The target here is GrpE from a member of the Parcubacteria group, and the sequence below may cover one domain of it. GrpE proteins are nucleotide exchange factors for the Hsp70 chaperone DnaK. The binder is a 65-residue minibinder with two helices joined by a loop.

Target sequence: MKKNNMAEEKKDLNEQSGNSENNAVNVPDEAKALSDKSSGAGTAADNKSDEKTLEEKYKRALADYQNLLKQTAKEKMEFALFANELMLKEILPVYDHLKMAVEHHSGESTDEWITGVKHVVKQFKDVLEKIGVEEIKVKDKEYDHNIMEAISNEEIEDKSLDGKVAKLVKAGYKLNGKVIAAAKVVVYKVK

Starting binder: QDPPDNLEAMERLLRKLERKLEEILPSLDDSSSPEPRRIFETFARRLRKLQEKLEEVLEELEDPQ

The site is a helical surface of the target. Its greasy side chains include Met77, Phe79, Ala80, Met87, Ile91, Val94, Leu98, Trp113, Val117, Val120, Phe124, Val127 and Ile131, with polar or charged neighbours such as Lys76, Asn84, Glu90, His97 and Gln123. Binder helix 1 starts near target Met77 and Ala80 and runs towards Trp113. Helix 2 comes back from Trp113 to Phe79 and Lys76. Leucines and other nonpolar residues of the binder fill most of the contact.

Nobody has made or tested any of these binders; every structure and every effect on binding below is a computed prediction. Each mutant is compared with the current lead, which at first is the starting binder.

## Ala9Leu

The first mutant carries Ala9Leu in helix 1, and it outperforms the starting binder in silico, so it becomes the current lead. Binder Ala9 only grazes target Val127, while Leu9 packs against target Ile131. A likely reason is that the larger nonpolar side chain covers more of a greasy patch. Elsewhere, binder Gln1 gains a hydrogen bond to target Asn176 and binder Lys53 a salt bridge with target Glu90, while binder Arg46 lets go of target Val94.

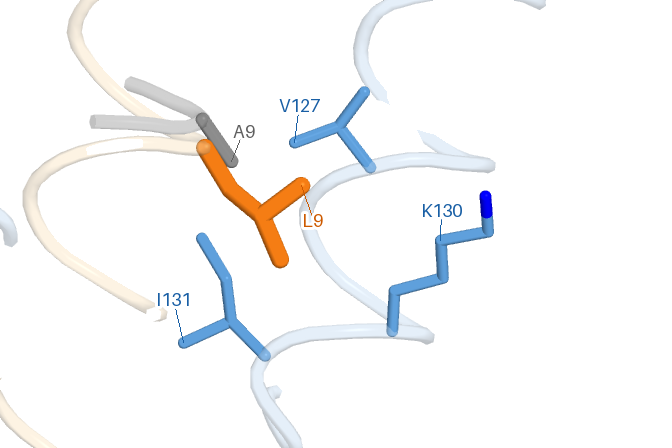
Ala9Leu in close-up, with the old side chain gray, the new one orange, and target residues Val127, Lys130 and Ile131 blue. These views use one predicted model apiece and draw its polar contacts as dashes; the discussion ignores those that don't recur across predictions.

## Leu50Gly

The next replacement is Leu50Gly, in the middle of helix 2. This mutant underperforms the current lead in silico and is dropped. Leu50 packs on target Glu90 and Ile91; Gly50 has no side chain and merely brushes target Met87. The lost nonpolar bulk probably matters here. New contacts from binder Met10, Ile39 and Thr42 to the target don't make up for it in the prediction.

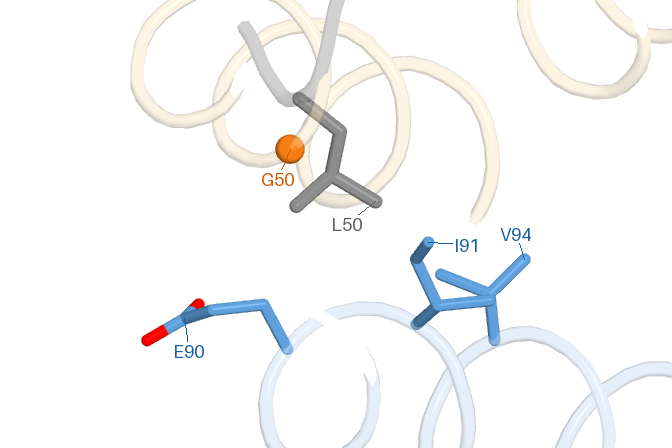
Leu50Gly in close-up, with target residues Glu90, Ile91 and Val94.

## Leu13Lys, Leu28Ala, Leu50Met and Leu54Glu

Four replacements arrive together: Leu13Lys in helix 1, Leu28Ala in the loop, and Leu50Met and Leu54Glu in helix 2. In silico the mutant underperforms the current lead by a wide margin, and the lead stays put. In the lead, the binder's Leu13 sits on target Phe124 and Val127, Leu28 on Trp113, Leu50 on Glu90 and Ile91, and Leu54 on Met87. The model finds no dependable placement for the mutant, so its new contacts can't be read. Putting charges at two greasy contacts may well hurt, but nothing here separates the four.

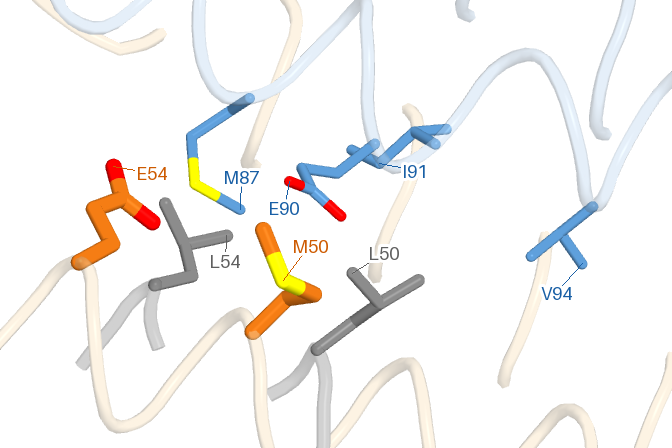
Leu50Met and Leu54Glu, laid onto the earlier design's pose, with target residues Met87, Glu90, Ile91 and Val94.

## Leu7Met

Leu7Met, near the start of helix 1, underperforms the current lead in silico, and the gap is large. The lead is unchanged. Leu7 packs on target Ala80, Ala83 and Asn84. With Met7 the predicted complex is too uncertain to say what replaces those contacts. Both side chains are nonpolar, so greasiness alone doesn't explain the drop; Met's longer, unbranched shape may suit this spot less well.

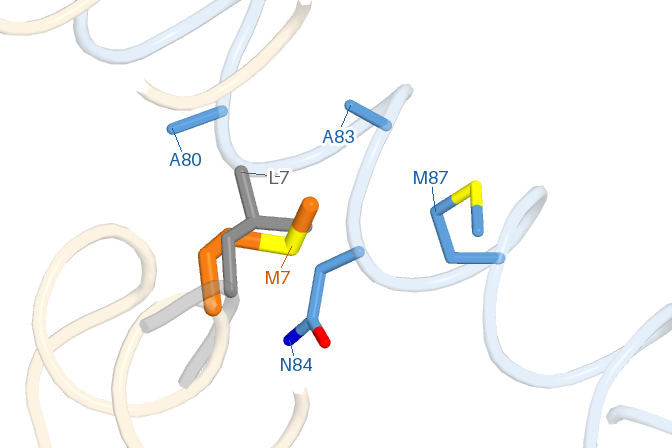
Leu7Met in close-up, with target residues Ala80, Ala83, Asn84 and Met87.

## Leu50His

Back in helix 2, this mutant has Leu50His. It falls far short of the current lead in silico, so Leu50 stays. The side chain being replaced rests on target Glu90 and Ile91, and the model can't place the His50 version reliably. A plausible reason is that His is more polar than Leu and a poorer partner for Ile91. Gly50 also loses out, though less severely.

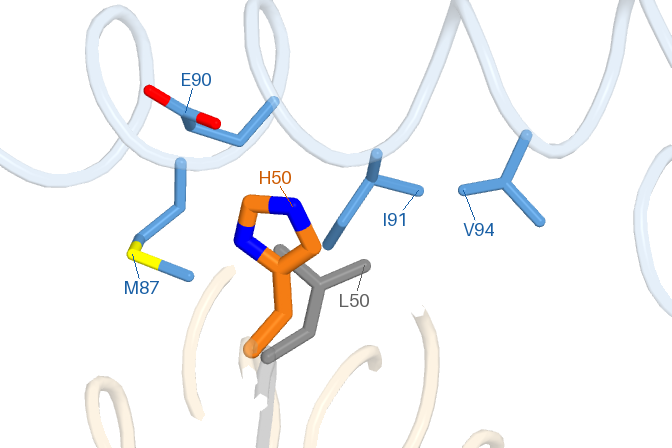
Leu50His, laid onto the earlier design's pose, with target residues Met87, Glu90, Ile91 and Val94.

## Leu7Phe

Helix 1 again, now with Leu7Phe: in silico, this mutant too underperforms the current lead by a lot, and it is set aside. Leu7 lies against target Ala80, Ala83 and Asn84, and no trustworthy arrangement emerges for Phe7. Phe is bulkier than Leu, so a size limit is a fair guess. Like Met, it extends further than Leu, which fits both results at this position.

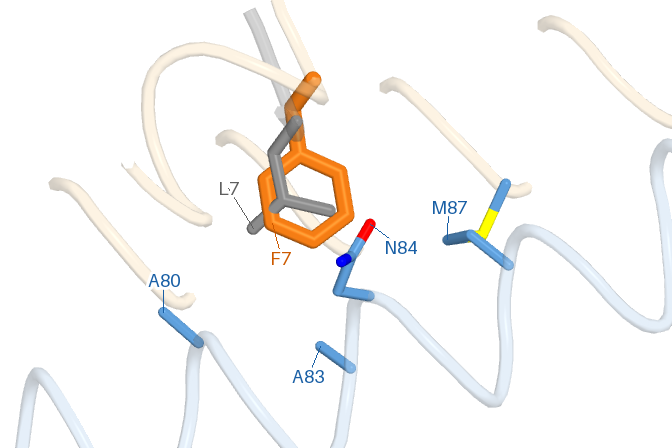
Leu7Phe in close-up, with target residues Ala80, Ala83, Asn84 and Met87.

## Pro64Met

The replacement is Pro64Met, at the far end of helix 2. The current lead is outperformed in silico, and this mutant takes its place, keeping Leu9. Pro64 packs on target Lys76 alone; Met64 touches Glu75, Lys76 and Phe79. Met's longer nonpolar side chain probably helps by reaching Phe79. Binder Arg46 also returns to target Val94, while binder Leu61 loses target Ala80.

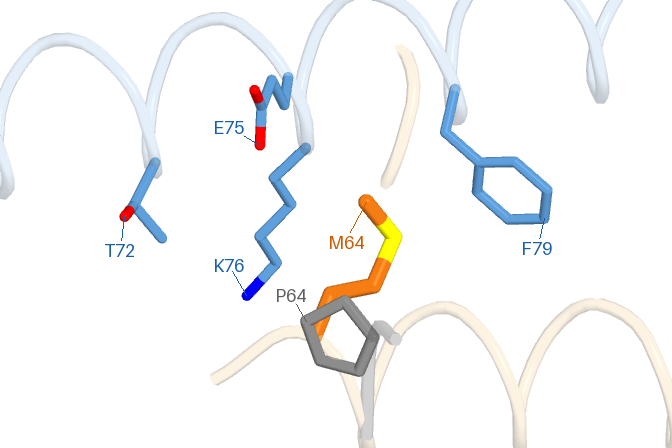
Pro64Met in close-up, with target residues Thr72, Glu75, Lys76 and Phe79.

## Val57Ile

Val57Ile adds one carbon to a helix 2 side chain. This mutant performs level with the current lead in silico, so the lead keeps Val57. Val57 packs on target Phe79, and Ile57 reaches Ala83 and Met87 as well. Binder Leu61 also gains a hydrogen bond from its backbone to target Lys76. The contacts look richer, and they don't explain why the prediction fails to improve.

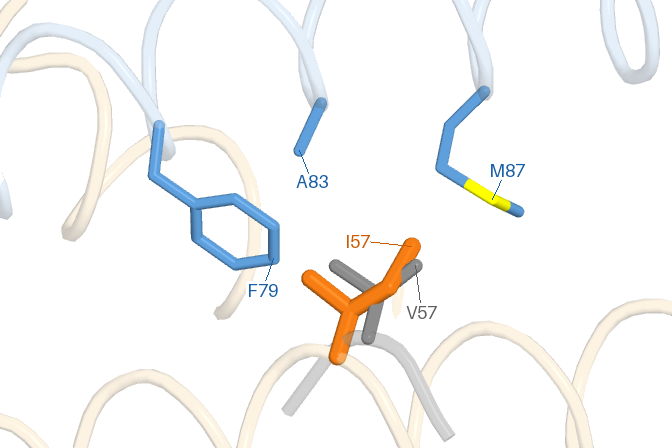
Val57Ile in close-up, with target residues Phe79, Ala83 and Met87.

## Gln65Asn

At the binder's last residue, just past helix 2, the replacement is Gln65Asn. In silico there is nothing to choose between this mutant and the current lead, which stays as it is. Gln65 hardly meets target Lys76, whereas Asn65 forms a hydrogen bond with it. That bond may count for little because it sits at the edge of the interface, at the very end of the chain.

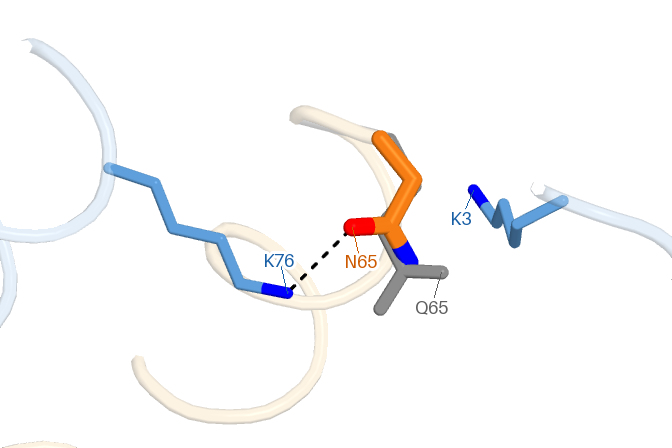
Gln65Asn in close-up, with target residues Lys3 and Lys76.

## Glu60Asp

Glu60Asp shortens an acidic side chain in helix 2. The mutant neither outperforms nor underperforms the current lead in silico, and it isn't carried forward. Both Glu60 and Asp60 pack on target Phe79. The charge is the same and the contact survives, which probably accounts for the flat result.

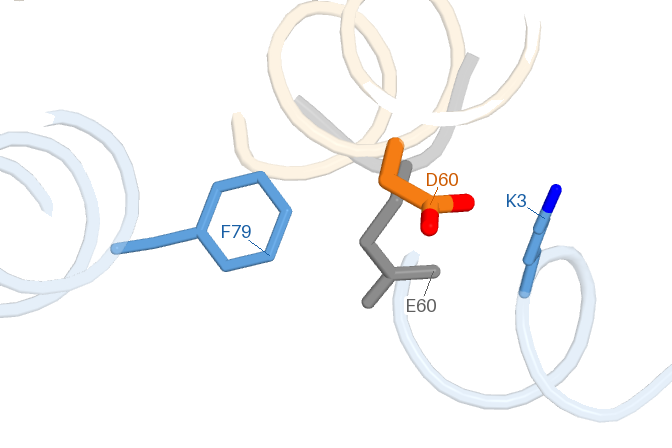
Glu60Asp in close-up, with target residues Lys3 and Phe79.

## Lys20Asp, Ser33Gln, Phe43Gln and Gln65Asn

This mutant combines Lys20Asp in helix 1, Ser33Gln in the loop, Phe43Gln in helix 2 and Gln65Asn at the end. It outperforms the current lead in silico and becomes the new one, with all four replacements added to Leu9 and Met64.

Lys20 packs on target Val120, while Asp20 just skims Val120 and Gln123. Ser33 has no lasting target contact, and Gln33 lightly meets His105. Phe43 packs on target His97 and Leu98; Gln43 packs on Val94 and His97. Asn65 again bonds to Lys76. Around them, binder Lys16, Leu21 and Ile24 pick up packing on target Gln123, Leu98 and Val117, and binder Asn6 loses its hydrogen bond to target Asn84.

Gln65Asn alone changes nothing against the same lead, so it is unlikely to be the whole story. The other three are never separated. One possibility is that polar Gln43 sits comfortably beside polar His97.

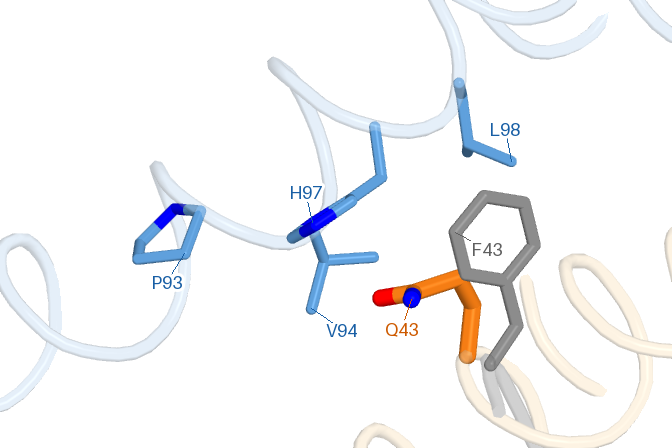
Phe43Gln in close-up, with target residues Pro93, Val94, His97 and Leu98.

## Pro36Val

Pro36Val falls at the start of helix 2. In silico, the mutant is on a par with the current lead, so Pro36 remains. Either side chain packs on target His105 and Trp113, and the similar nonpolar character probably explains the tie. Binder Lys16 and Arg46 lose their packing on target Gln123 and Val94, with no visible cost in the prediction.

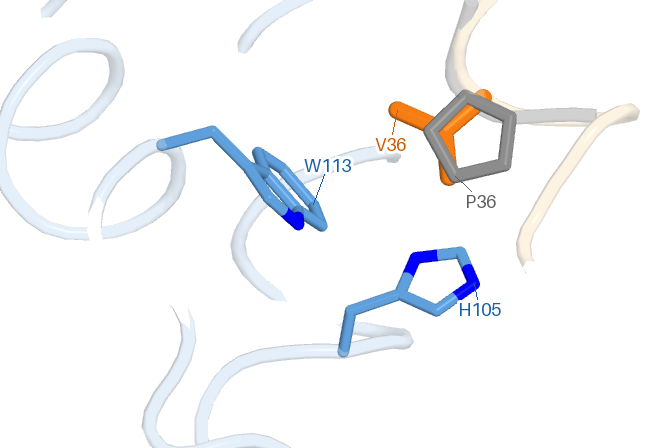
Pro36Val in close-up, with target residues His105 and Trp113.

## Phe40Leu

With Phe40Leu, a helix 2 aromatic gives way to a smaller nonpolar residue. The result is about even with the current lead in silico, and the lead holds. Phe40 packs on target Leu98, Ala101, Trp113 and Val117; Leu40 keeps only Val117. Binder Gln43 gains target Leu98, but binder Lys16 and Ser27 lose Gln123 and Trp113. On contacts alone I'd expect a penalty, and they don't explain its absence.

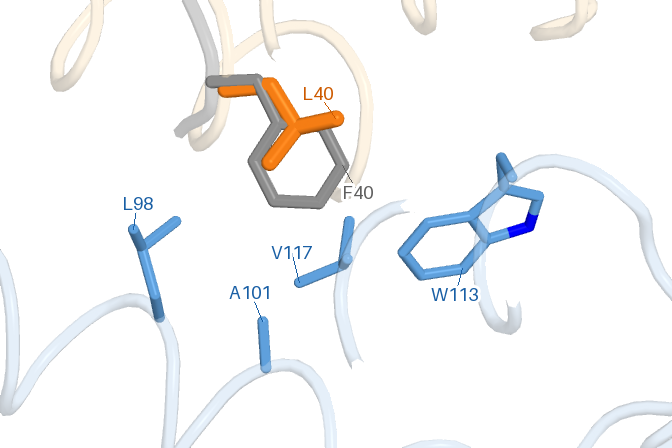
Phe40Leu in close-up, with target residues Leu98, Ala101, Trp113 and Val117.

## Asp2Asn

Asp2Asn removes a charge near the front of the binder, ahead of helix 1. The mutant keeps pace with the current lead in silico without passing it, so Asp2 stays. Asp2 scarcely meets target Met77, and Asn2 has no steady target contact. With so little contact to lose, a neutral result makes sense. Binder Asn6 regains its hydrogen bond to target Asn84.

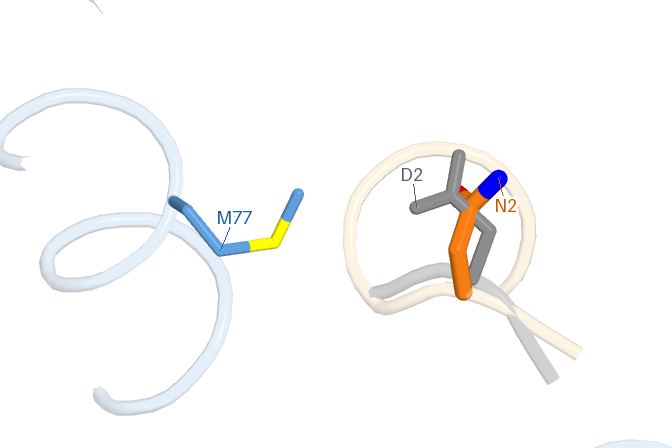
Asp2Asn in close-up, with target residue Met77.

## Asp20Glu

Asp20Glu lengthens the acidic side chain that helix 1 now carries. In silico this mutant and the current lead come out about equal, and Asp20 is kept. Asp20 only skirts target Val120 and Gln123, while Glu20 hydrogen-bonds to Gln123. Binder Lys16 also bonds to Gln123, and binder Gln43 packs on target Leu98. The contacts don't show why these additions bring no gain.

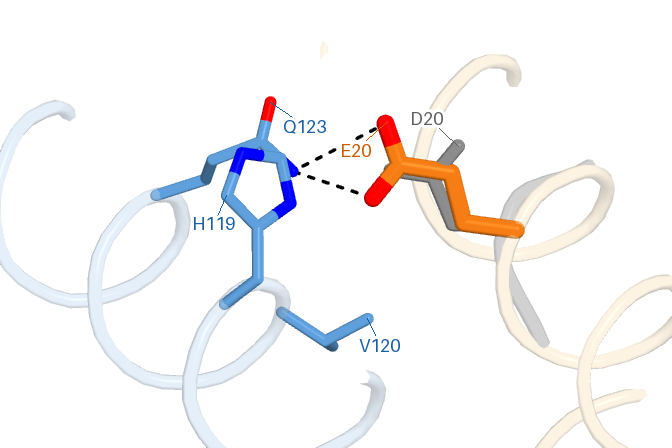
Asp20Glu in close-up, with target residues His119, Val120 and Gln123.

## Leu28Ile

In the loop, Leu28Ile swaps one branched nonpolar side chain for another of the same size. The mutant matches the current lead in silico and doesn't replace it. Both Leu28 and Ile28 pack on target Trp113, which likely explains the tie, even though binder Ser27 loses its own packing there.

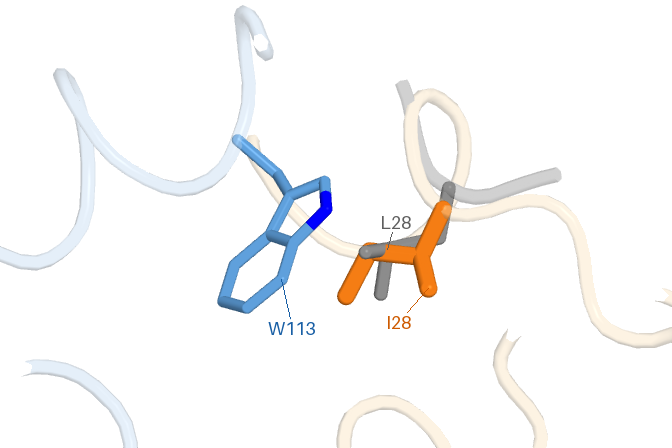
Leu28Ile in close-up, with target residue Trp113.

## Where it ends up

The best design overall is the mutant that brings in Asp20, Gln33, Gln43 and Asn65 on top of Leu9 and Met64. It outperforms the starting binder by a wide margin in silico, and its predicted interface is confident.

Final binder: QDPPDNLELMERLLRKLERDLEEILPSLDDSSQPEPRRIFETQARRLRKLQEKLEEVLEELEDMN

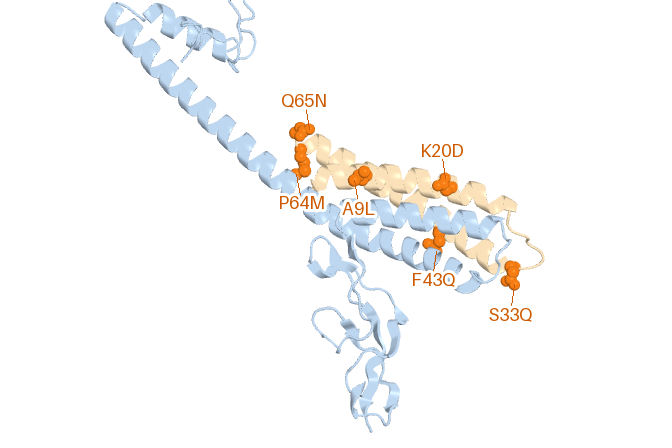
The whole final complex, with the target pale blue, the binder pale orange, and the side chains that differ from the start as orange spheres.

## What this target wants from a binder

The predictions favor a nonpolar spine along both helices. At position 7, beside target Ala80, Ala83 and Asn84, they favor Leu specifically: Met and Phe both fare far worse. At position 50, beside target Glu90 and Ile91, they favor keeping Leu over Gly or His. Met50 appears only among other changes, so it remains an open question.

Larger nonpolar side chains pay off in the predictions at position 9, where Leu reaches target Ile131, and at position 64, where Met reaches Phe79. More contact isn't a guarantee, though, as Ile57 shows.

Near target Trp113, the predictions accept Pro or Val at 36, Phe or Leu at 40, and Leu or Ile at 28, so a nonpolar side chain seems to matter more than its exact shape. Binder Leu13 and Leu54 also cover greasy target residues. Charges there are best avoided as a precaution, since they are tried only together and in a mutant that does badly.

Polar residues fit at the edges. Asp or Glu serves equally at 20 and at 60, and Asn at 65 is harmless but brings no predicted gain alone. Gln43, beside target Val94 and His97, belongs to a winning combination, but its own share of that gain is unknown.